# Reviewing a nanobody interface with the metallothiol transferase FosB

The target is the metallothiol transferase FosB from Alkalicoccobacillus, a member of an enzyme family known for inactivating the antibiotic fosfomycin.

Target sequence: MIQGLGHITFSVTNMARSVRFYQAILGASPTVHGEKTAYFEVAGLWIALNLEDGIPRKDIYDSYTHVAFSVRSQDLTRLRLLLESIDADILPGRNRSVEGEGDSIYFRDPDGHLLEFHTGNITQRKEHYKKTNPSLLTNFND

The binder is a nanobody (VHH) of 114 residues, numbered sequentially along the chain rather than by an antibody scheme.

Starting design: QVQLVESGGGLVQVGGSLRLSCVVSGSIRSLELIGWYRQAPGKRREMVADIDFKGDIEYAGSVKGRFTISRDNAKKTSYLQMNNVKPEDTGVYYCRLKGKKEYWGQGTQVTVSS

This is the structural model for those sequences.
């Protein structure tokens, strides 16, 4: 049986650049760091960077596939300022907070991988859907 | 390097329909926030509709229920379906793409005849 999330690996084109980026947003130095591999251990997560060149990367920008880091609501302003200070690619989106969904900042890493700082959780999201779109809940429609 | 080209404008009768297209070309990675603005003679350019990278859509109140924005990310194209047009919909319609930089098209004229 699955015991949890083991790790997430990001394919990167420039190890030094990506290590600087992930050090900044994770607030931690890598615990493993070589020319082709770097590992971060933060909040029970194992984040891996693997150096790869010569692969197509255009499709990354066409996908909504992303990783969300849970953050506290009171930290969002500070986290946005952090992202701005490192010239991160912050996505323009709706600055509309919807009760029950939490707030988000979407941004890309240096290789285009979509990331999110998010204040909501799955329980809040399910309660929101009960009110707004109950057909999405599997046990609601059974 | 990035160009936005609008098409589909023209003369349309009151109550009619028209579909505008905006094709984005050049070194663009994605349609992170793409939308339509319009400008009537002597008026400010105003937002009509836009759609963000998540697919969330906003409409100006004056067009909600009559206009529909969509996009095709593979073709780097946005569409504006204009239904039940009114004389106040007359103007130049501009495509806007916002990401880290902002890009505008040159516009396409829509004229609603009474």
């Amino acid at each position: 049986m699955i015991q949890g999330l083991g790790h997430i690996t990001f394919s990167v084109t420039n190890m030094a650049r990506s290590v600087r980026f992930y050090q900044a947003i994770l607030g931690a130095s890598p615990t493993v760091h070589g020319e082709k591999t770097a590992y971060f251990e933060v909040a029970g997560l194992w984040i891996a960077l693997n150096l790869e060149d010569g692969i197509p990367r255009k499709d990354i920008y066409d996908s909504y596939t992303h990783v969300a880091f849970s953050v506290r609501s009171q930290d969002l302003t500070r986290l946005r300022l952090l992202l701005e200070s490192i010239d991160a690619d912050i996505l323009p989106g709706r600055n509309r907070s919807v009760e029950g969904e939490g707030d988000s900042i979407y941004f890309r890493d240096p290789d285009g991988h979509l990331l999110e700082f998010h204040t909501g959780n799955i329980t809040q999201r399910k309660e929101h859907y009960k009110k707004t779109n109950p057909s999405l809940l599997t046990n609601f429609n059974d | 390097q990035v160009q936005l080209v609008e098409s589909g404008g023209g003369l349309v009768q009151v109550g009619g329909s028209l579909r505008l297209s905006c094709v984005v070309s050049g070194s663009i990675r994605s349609l992170e926030l793409i939308g339509w603005y319009r400008q009537a003679p002597g008026k400010r350019r105003e937002m009509v509709a836009d759609i963000d990278f998540k697919g969330d859509i906003e409409y100006a109140g004056s067009v909600k229920g009559r206009f529909t924005i969509s996009r095709d990310n593979a073709k780097k194209t946005s569409y504006l379906q204009m239904n039940n047009v009114k004389p106040e919909d007359t103007g130049v319609y501009y495509c806007r793409l916002k990401g880290k930089k902002e890009y505008w098209g040159q516009g396409t004229q829509v004229t609603v005849s009474s």

The site on the target includes helical Tyr61 and Asp62, strand residues Tyr106, Arg108 and Leu114, and loop residues Tyr64, Asp87, Ala88, Asp89, Leu91, Pro92, Arg94 and Arg96. It mixes aromatic and aliphatic surface with charges of both signs.

All structures and binding outcomes here come from computed predictions of the interface, not from measurements. Each round modifies the incumbent, the best design so far, and is compared with it.

## 1. Glu32Asp

Glu32Asp in CDR1 increases predicted affinity and is carried forward. The glutamate rests against the target's Pro92, close to the like-charged Asp89. Aspartate keeps both neighbors, adds contact with Leu91 and forms a salt bridge with the target's Arg108. The shorter side chain probably places its carboxylate better for that pairing.

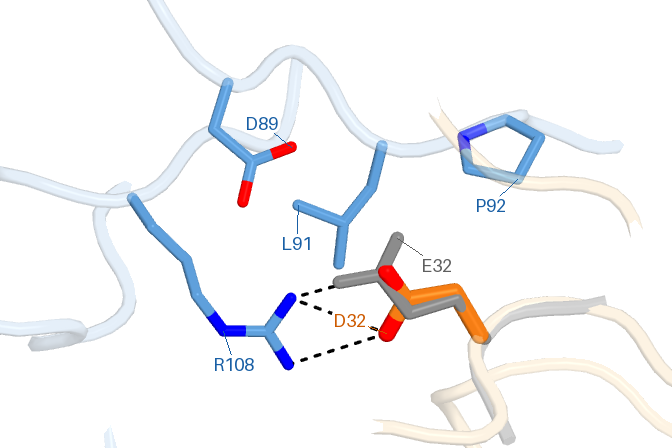
Glu32Asp is shown with the old side chain in gray, the new one in orange, and target residues Asp89, Leu91, Pro92 and Arg108 in blue. In every panel, a dashed line is a polar contact in that particular model; some don't hold up in repeat predictions, and the text doesn't count them.

## 2. Arg29Lys

Arg29Lys, also in CDR1, is favored by the calculation and joins the incumbent. Both side chains lie against the target's Tyr61, although lysine gives up arginine's hydrogen bond to it. Meanwhile, the binder's Ser30 gains a hydrogen bond to the target's Arg108. The slimmer lysine may let the loop settle more comfortably.

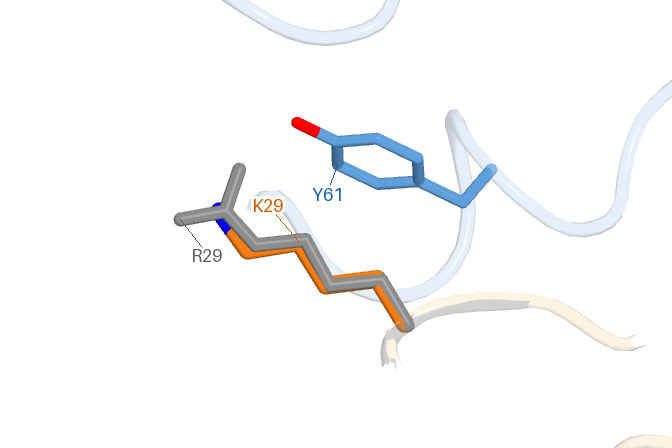
Arg29Lys is shown beside the target's Tyr61.

## 3. Ile34Val, Lys98Gln and Gly99Asn

Ile34Val in CDR1, with Lys98Gln and Gly99Asn in CDR3, has a positive predicted effect, and all three are kept. Position 34 makes no lasting target contact in either form. Gln98 sits against the target's Pro92 as lysine does, but without the charge, while Asn99 loses glycine's marginal contact with that proline. These contacts do not explain the gain, and no single substitution can be credited.

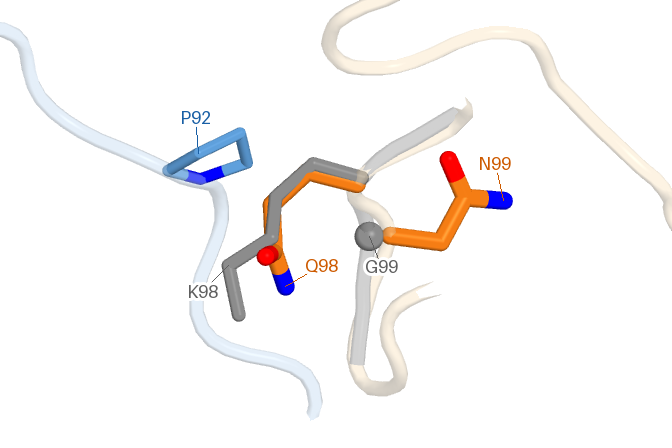
Lys98Gln and Gly99Asn are shown near the target's Pro92.

## 4. Ser30Arg

With Ser30Arg in CDR1, predicted affinity decreases sharply. Serine lies against the target's Tyr61. Arginine touches both Tyr61 and Asp62 and hydrogen-bonds to their backbone, but it brings a positive charge close to the target's Arg108. Elsewhere, the binder's Glu58 loses its salt bridge to Arg96, and framework Asn73 loses contact with Asp62. Repulsion and added bulk plausibly outweigh the new hydrogen bonds.

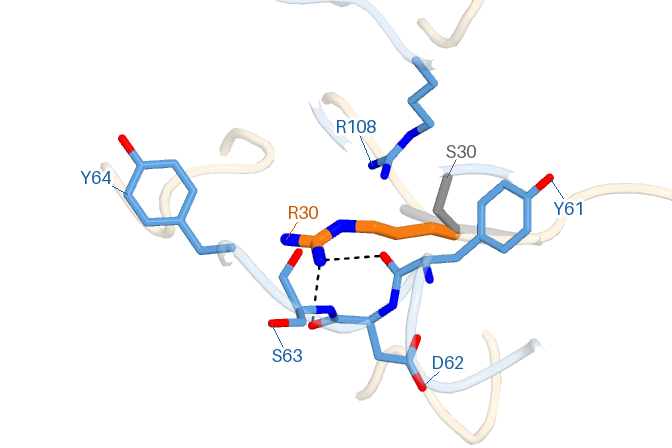
Ser30Arg is shown with the target's Tyr61, Asp62, Tyr64 and Arg108.

## 5. Leu33Tyr

The calculation strongly disfavors Leu33Tyr in CDR1. Leucine rests on the target's Pro92, and tyrosine extends that contact to Arg94. Around it, the binder's Asp32 shifts from Pro92 to Leu91, and Asn73 trades packing against the target's Asp62 for a hydrogen bond. Framework Lys76 loses its salt bridge to Asp62. Changes this widespread suggest that the rigid ring nudges the nanobody out of position.

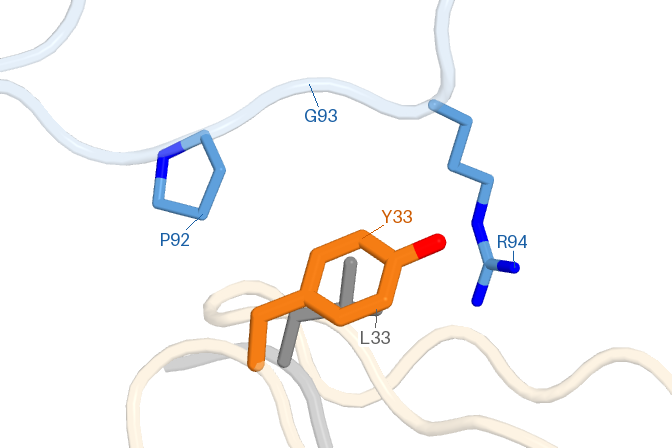
Leu33Tyr is shown beside the target's Pro92, Gly93 and Arg94.

## 6. Phe53Asp

Phe53Asp in CDR2 has a large negative predicted effect. Phenylalanine nestles among the target's Tyr64, Leu91, Tyr106 and Leu114. With aspartate, the nanobody is modelled in a different pose, where position 53 hydrogen-bonds to the target's Thr77. A small, charged group is poorly suited to that hydrophobic cluster, so the original pose has probably lost an anchor.

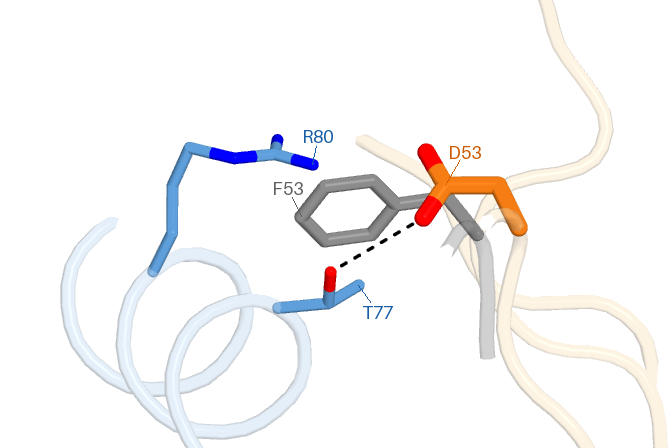
Phe53Asp is shown near the target's Thr77 and Arg80, with the old binder superimposed on the new pose.

## 7. Phe53Asn

Phe53Asn also lowers predicted affinity greatly. The model cannot place the nanobody reliably, so there are no new contacts to interpret. Asparagine resembles aspartate in size but is neutral, which suggests that charge alone is not the problem. Neither polar side chain can supply phenylalanine's broad nonpolar surface.

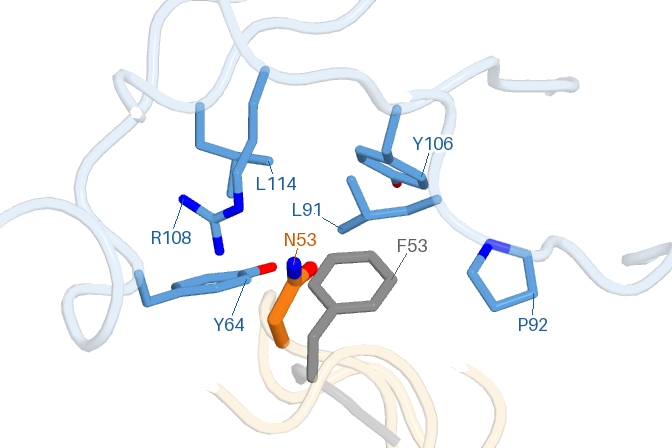
Phe53Asn is shown with the target's Tyr64, Leu91, Tyr106 and Leu114.

## 8. Leu33Met

Leu33Met leaves predicted affinity essentially unchanged, and the incumbent keeps leucine. Methionine covers the target's Pro92 just as leucine does. Set beside the tyrosine result, this suggests that the position accepts a flexible, medium-sized hydrophobic chain more readily than a bulky ring.

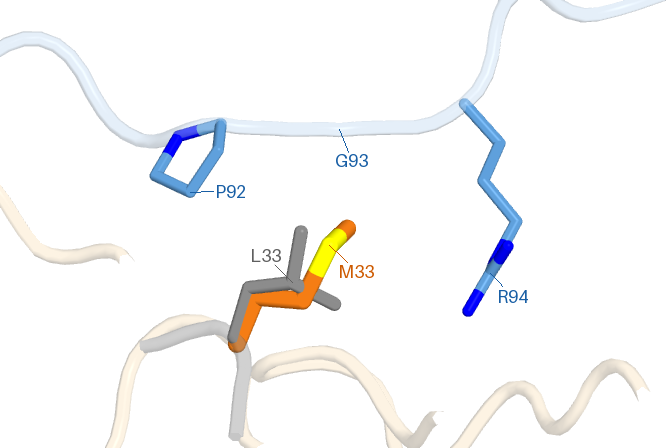
Leu33Met is shown beside the target's Pro92, Gly93 and Arg94.

## 9. Phe53Met

Predicted affinity decreases with Phe53Met. Methionine still reaches the target's Tyr64 and Leu91 but loses Tyr106 and Leu114. The penalty is milder than with aspartate or asparagine, so hydrophobicity appears to recover part of phenylalanine's contribution. Spanning the whole cluster seems to require the breadth of a ring.

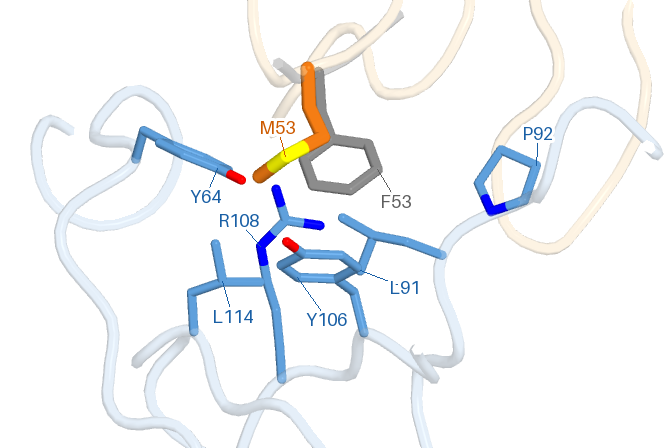
Phe53Met is shown with the target's Tyr64, Leu91, Tyr106 and Leu114.

## 10. Lys100Glu

Lys100Glu in CDR3 is disfavored by the calculation. Lysine lies along the target's Asp87, forming a salt bridge with its side chain and a hydrogen bond with its backbone. Glutamate loses these interactions and instead touches Asp89, with its negative charge close to both aspartates. Replacing attraction with repulsion is the likely cost.

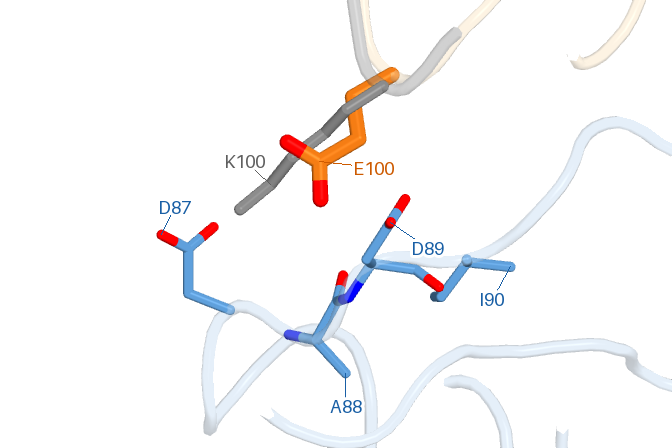
Lys100Glu is shown beside the target loop from Asp87 to Ile90.

## 11. Glu58Arg

The predicted effect of Glu58Arg in CDR2 is about neutral, so the incumbent stands. Glutamate forms salt bridges with the target's Arg94 and Arg96. Arginine loses both and still lies against Arg94, despite their like charges. The contacts do not explain this tolerance, although salt bridges exposed to water often contribute little net energy.

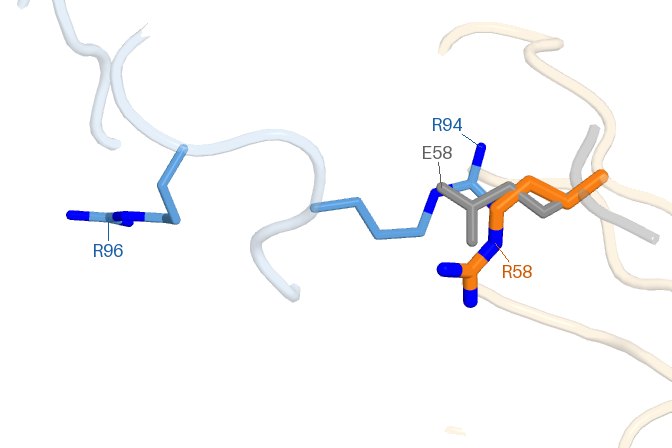
Glu58Arg is shown with the target's Arg94 and Arg96.

## 12. Leu33Gln, Gln98Leu and Lys100Trp

Combining Leu33Gln in CDR1 with Gln98Leu and Lys100Trp in CDR3 has a strongly negative predicted effect. No dependable pose emerges. In the incumbent, positions 33 and 98 both touch the target's Pro92, and Lys100 pairs with Asp87. The substitutions reverse the polarity of both proline contacts and remove the charge facing Asp87, but their individual costs cannot be separated.

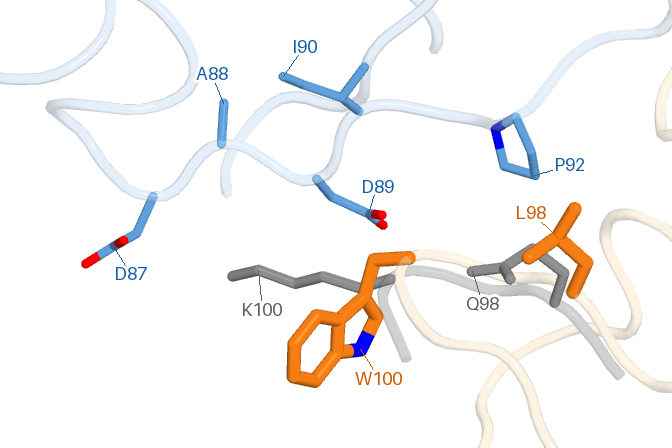
Lys100Trp and Gln98Leu are shown with the target's Asp87, Asp89 and Pro92.

## 13. Ser30Leu, Lys54Tyr and Ile57Arg

Predicted affinity falls steeply when Ser30Leu in CDR1 accompanies Lys54Tyr and Ile57Arg in CDR2. The binder's placement again becomes uncertain. In the incumbent, Ser30 touches the target's Tyr61, Lys54 lies against Tyr64 and Tyr106, and Ile57 only grazes Arg94. Crowding at positions 30 or 54, or repulsion from Arg94, could each contribute.

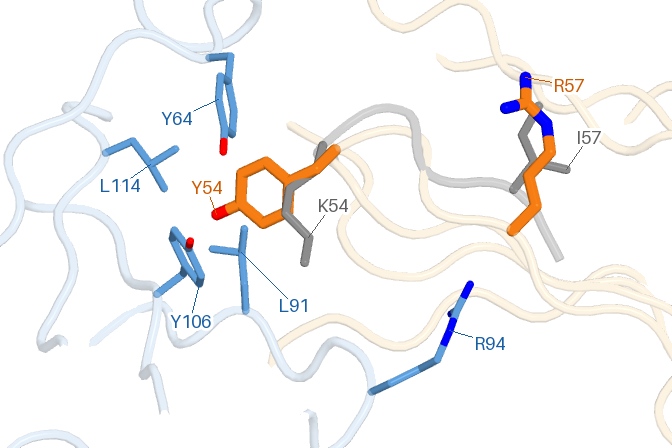
Lys54Tyr and Ile57Arg are shown with the target's Tyr64, Arg94 and Tyr106.

## 14. Lys29Leu, Ser30Asn and Phe53Trp

The set of Lys29Leu and Ser30Asn in CDR1 and Phe53Trp in CDR2 is heavily disfavored by the calculation. Both CDR1 positions stay against the target's Tyr61. Tryptophan keeps phenylalanine's hydrophobic partners and adds a hydrogen bond to the backbone of Pro92. However, the binder's Asn73 and Lys76 both lose their hold on the target's Asp62. That loss may matter more than the local gain, though it cannot be assigned to one substitution.

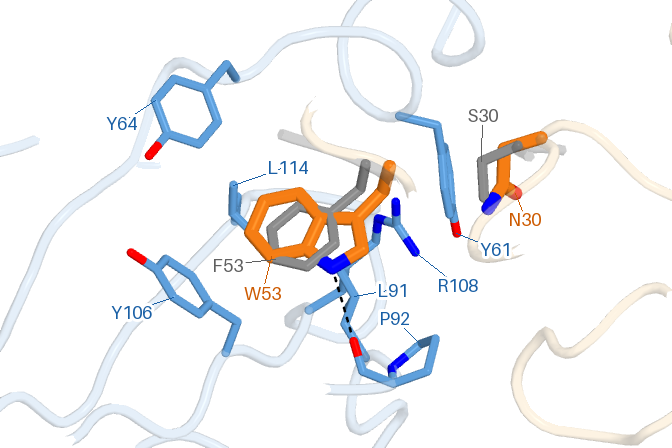
Phe53Trp and Ser30Asn are shown with the target's Tyr61, Tyr64, Leu91, Pro92, Tyr106 and Leu114.

## 15. Asp52Glu

Asp52Glu in CDR2 decreases predicted affinity. Both acids lie against the target's Arg94 and form a salt bridge with it, so the contacts offer no explanation. The extra methylene may worsen the geometry of the pair or disturb the loop that carries the binder's Phe53.

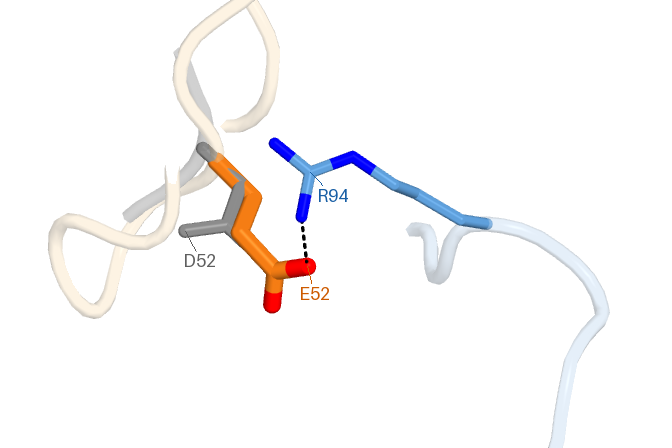
Asp52Glu is shown beside the target's Arg94.

## 16. Ile57Glu

Ile57Glu in CDR2 makes little difference to the prediction and is not adopted. Like isoleucine, glutamate merely brushes the target's Arg94, and no salt bridge forms. The position appears too peripheral for a complementary charge to help.

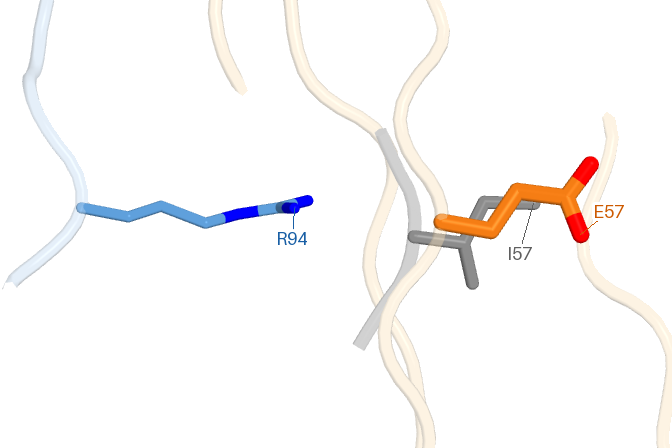
Ile57Glu is shown near the target's Arg94.

## 17. Phe53Tyr, Lys54Ile and Ile57Met

Together, the CDR2 substitutions Phe53Tyr, Lys54Ile and Ile57Met greatly decrease predicted affinity. Tyr53 keeps the target's Leu91 and Tyr106 but loses Tyr64 and Leu114. Ile54 holds Tyr64 but loses Tyr106, and Met57 stays at the fringe of Arg94. The binder's Asp52 gains a salt bridge to Arg96, which apparently cannot offset the reduced hydrophobic packing. Tyrosine's own share of the loss is unknown.

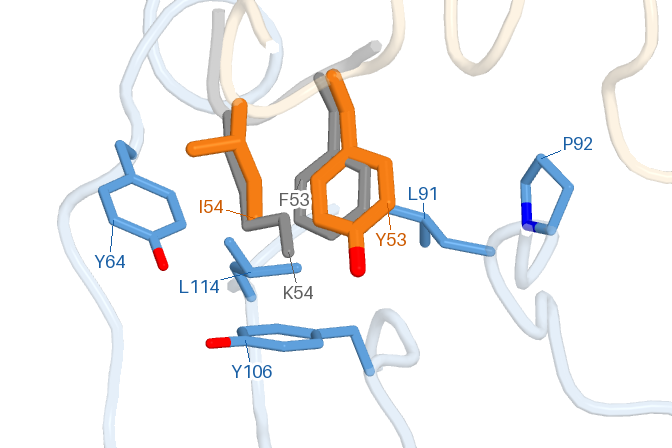
Phe53Tyr and Lys54Ile are shown with the target's Tyr64, Leu91, Tyr106 and Leu114.

## 18. Leu33Ala, Asp52Ser and Lys100Arg

The predicted effect of Leu33Ala, Asp52Ser and Lys100Arg, one in each CDR, is strongly negative. The model finds no trustworthy arrangement of the complex. Alanine removes most of the side chain that covers the target's Pro92, and serine removes a charge paired with Arg94. Arginine preserves the charge that faces Asp87 but changes its shape. The losses may compound, and this round does not show how Arg100 would fare alone.

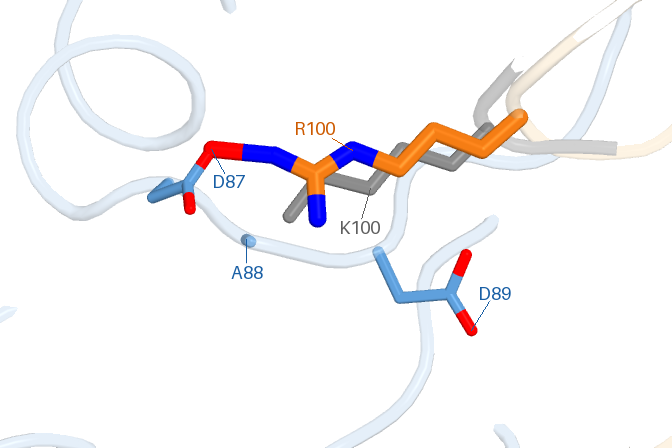
Lys100Arg is shown with the target's Asp87, Ala88 and Asp89.

## The resulting design

The best design is the incumbent from round 3, carrying Arg29Lys, Glu32Asp, Ile34Val, Lys98Gln and Gly99Asn. The calculation favors it over the start by a wide margin, with moderate confidence in the predicted interface.

Final sequence: QVQLVESGGGLVQVGGSLRLSCVVSGSIKSLDLVGWYRQAPGKRREMVADIDFKGDIEYAGSVKGRFTISRDNAKKTSYLQMNNVKPEDTGVYYCRLQNKKEYWGQGTQVTVSS

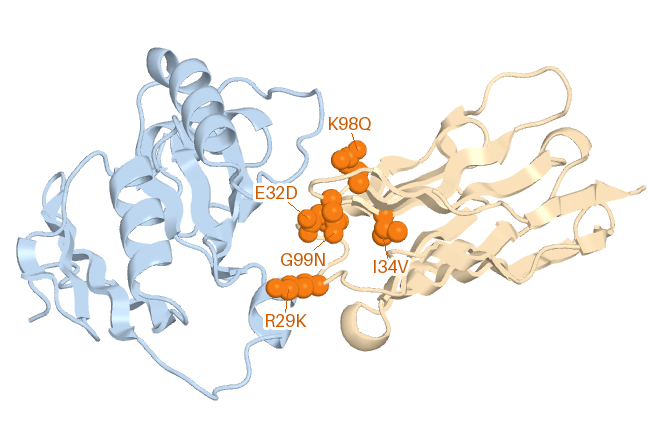
The whole complex is shown with the target in pale blue, the binder in pale orange, and the side chains that differ from the start as orange spheres.

## What this target wants from a binder

The predictions favor phenylalanine at binder position 53, spanning the target's Tyr64, Leu91, Tyr106 and Leu114, with Lys54 alongside. Methionine is a partial substitute, and small polar residues are strongly disfavored. Over the target's Pro92, they favor leucine or methionine at position 33 rather than tyrosine.

Among charged contacts, the predictions prefer short acids: the binder's Asp32 for the target's Arg108, and Asp52 for Arg94. They also favor Lys100 opposite the target's Asp87, where an acid should be avoided. Positions 57 and 58 tolerate the single charge changes tried and appear to contribute less.

Near the target's Tyr61, the favored binder residues are Lys29 and a small Ser30. Arginine at position 30 should be avoided, probably because it approaches Arg108. The framework contacts from Asn73 and Lys76 to the target's Asp62 look worth preserving, since several strongly disfavored designs disturb them. In these predictions, a new local contact is of little value when the surrounding interface gives way.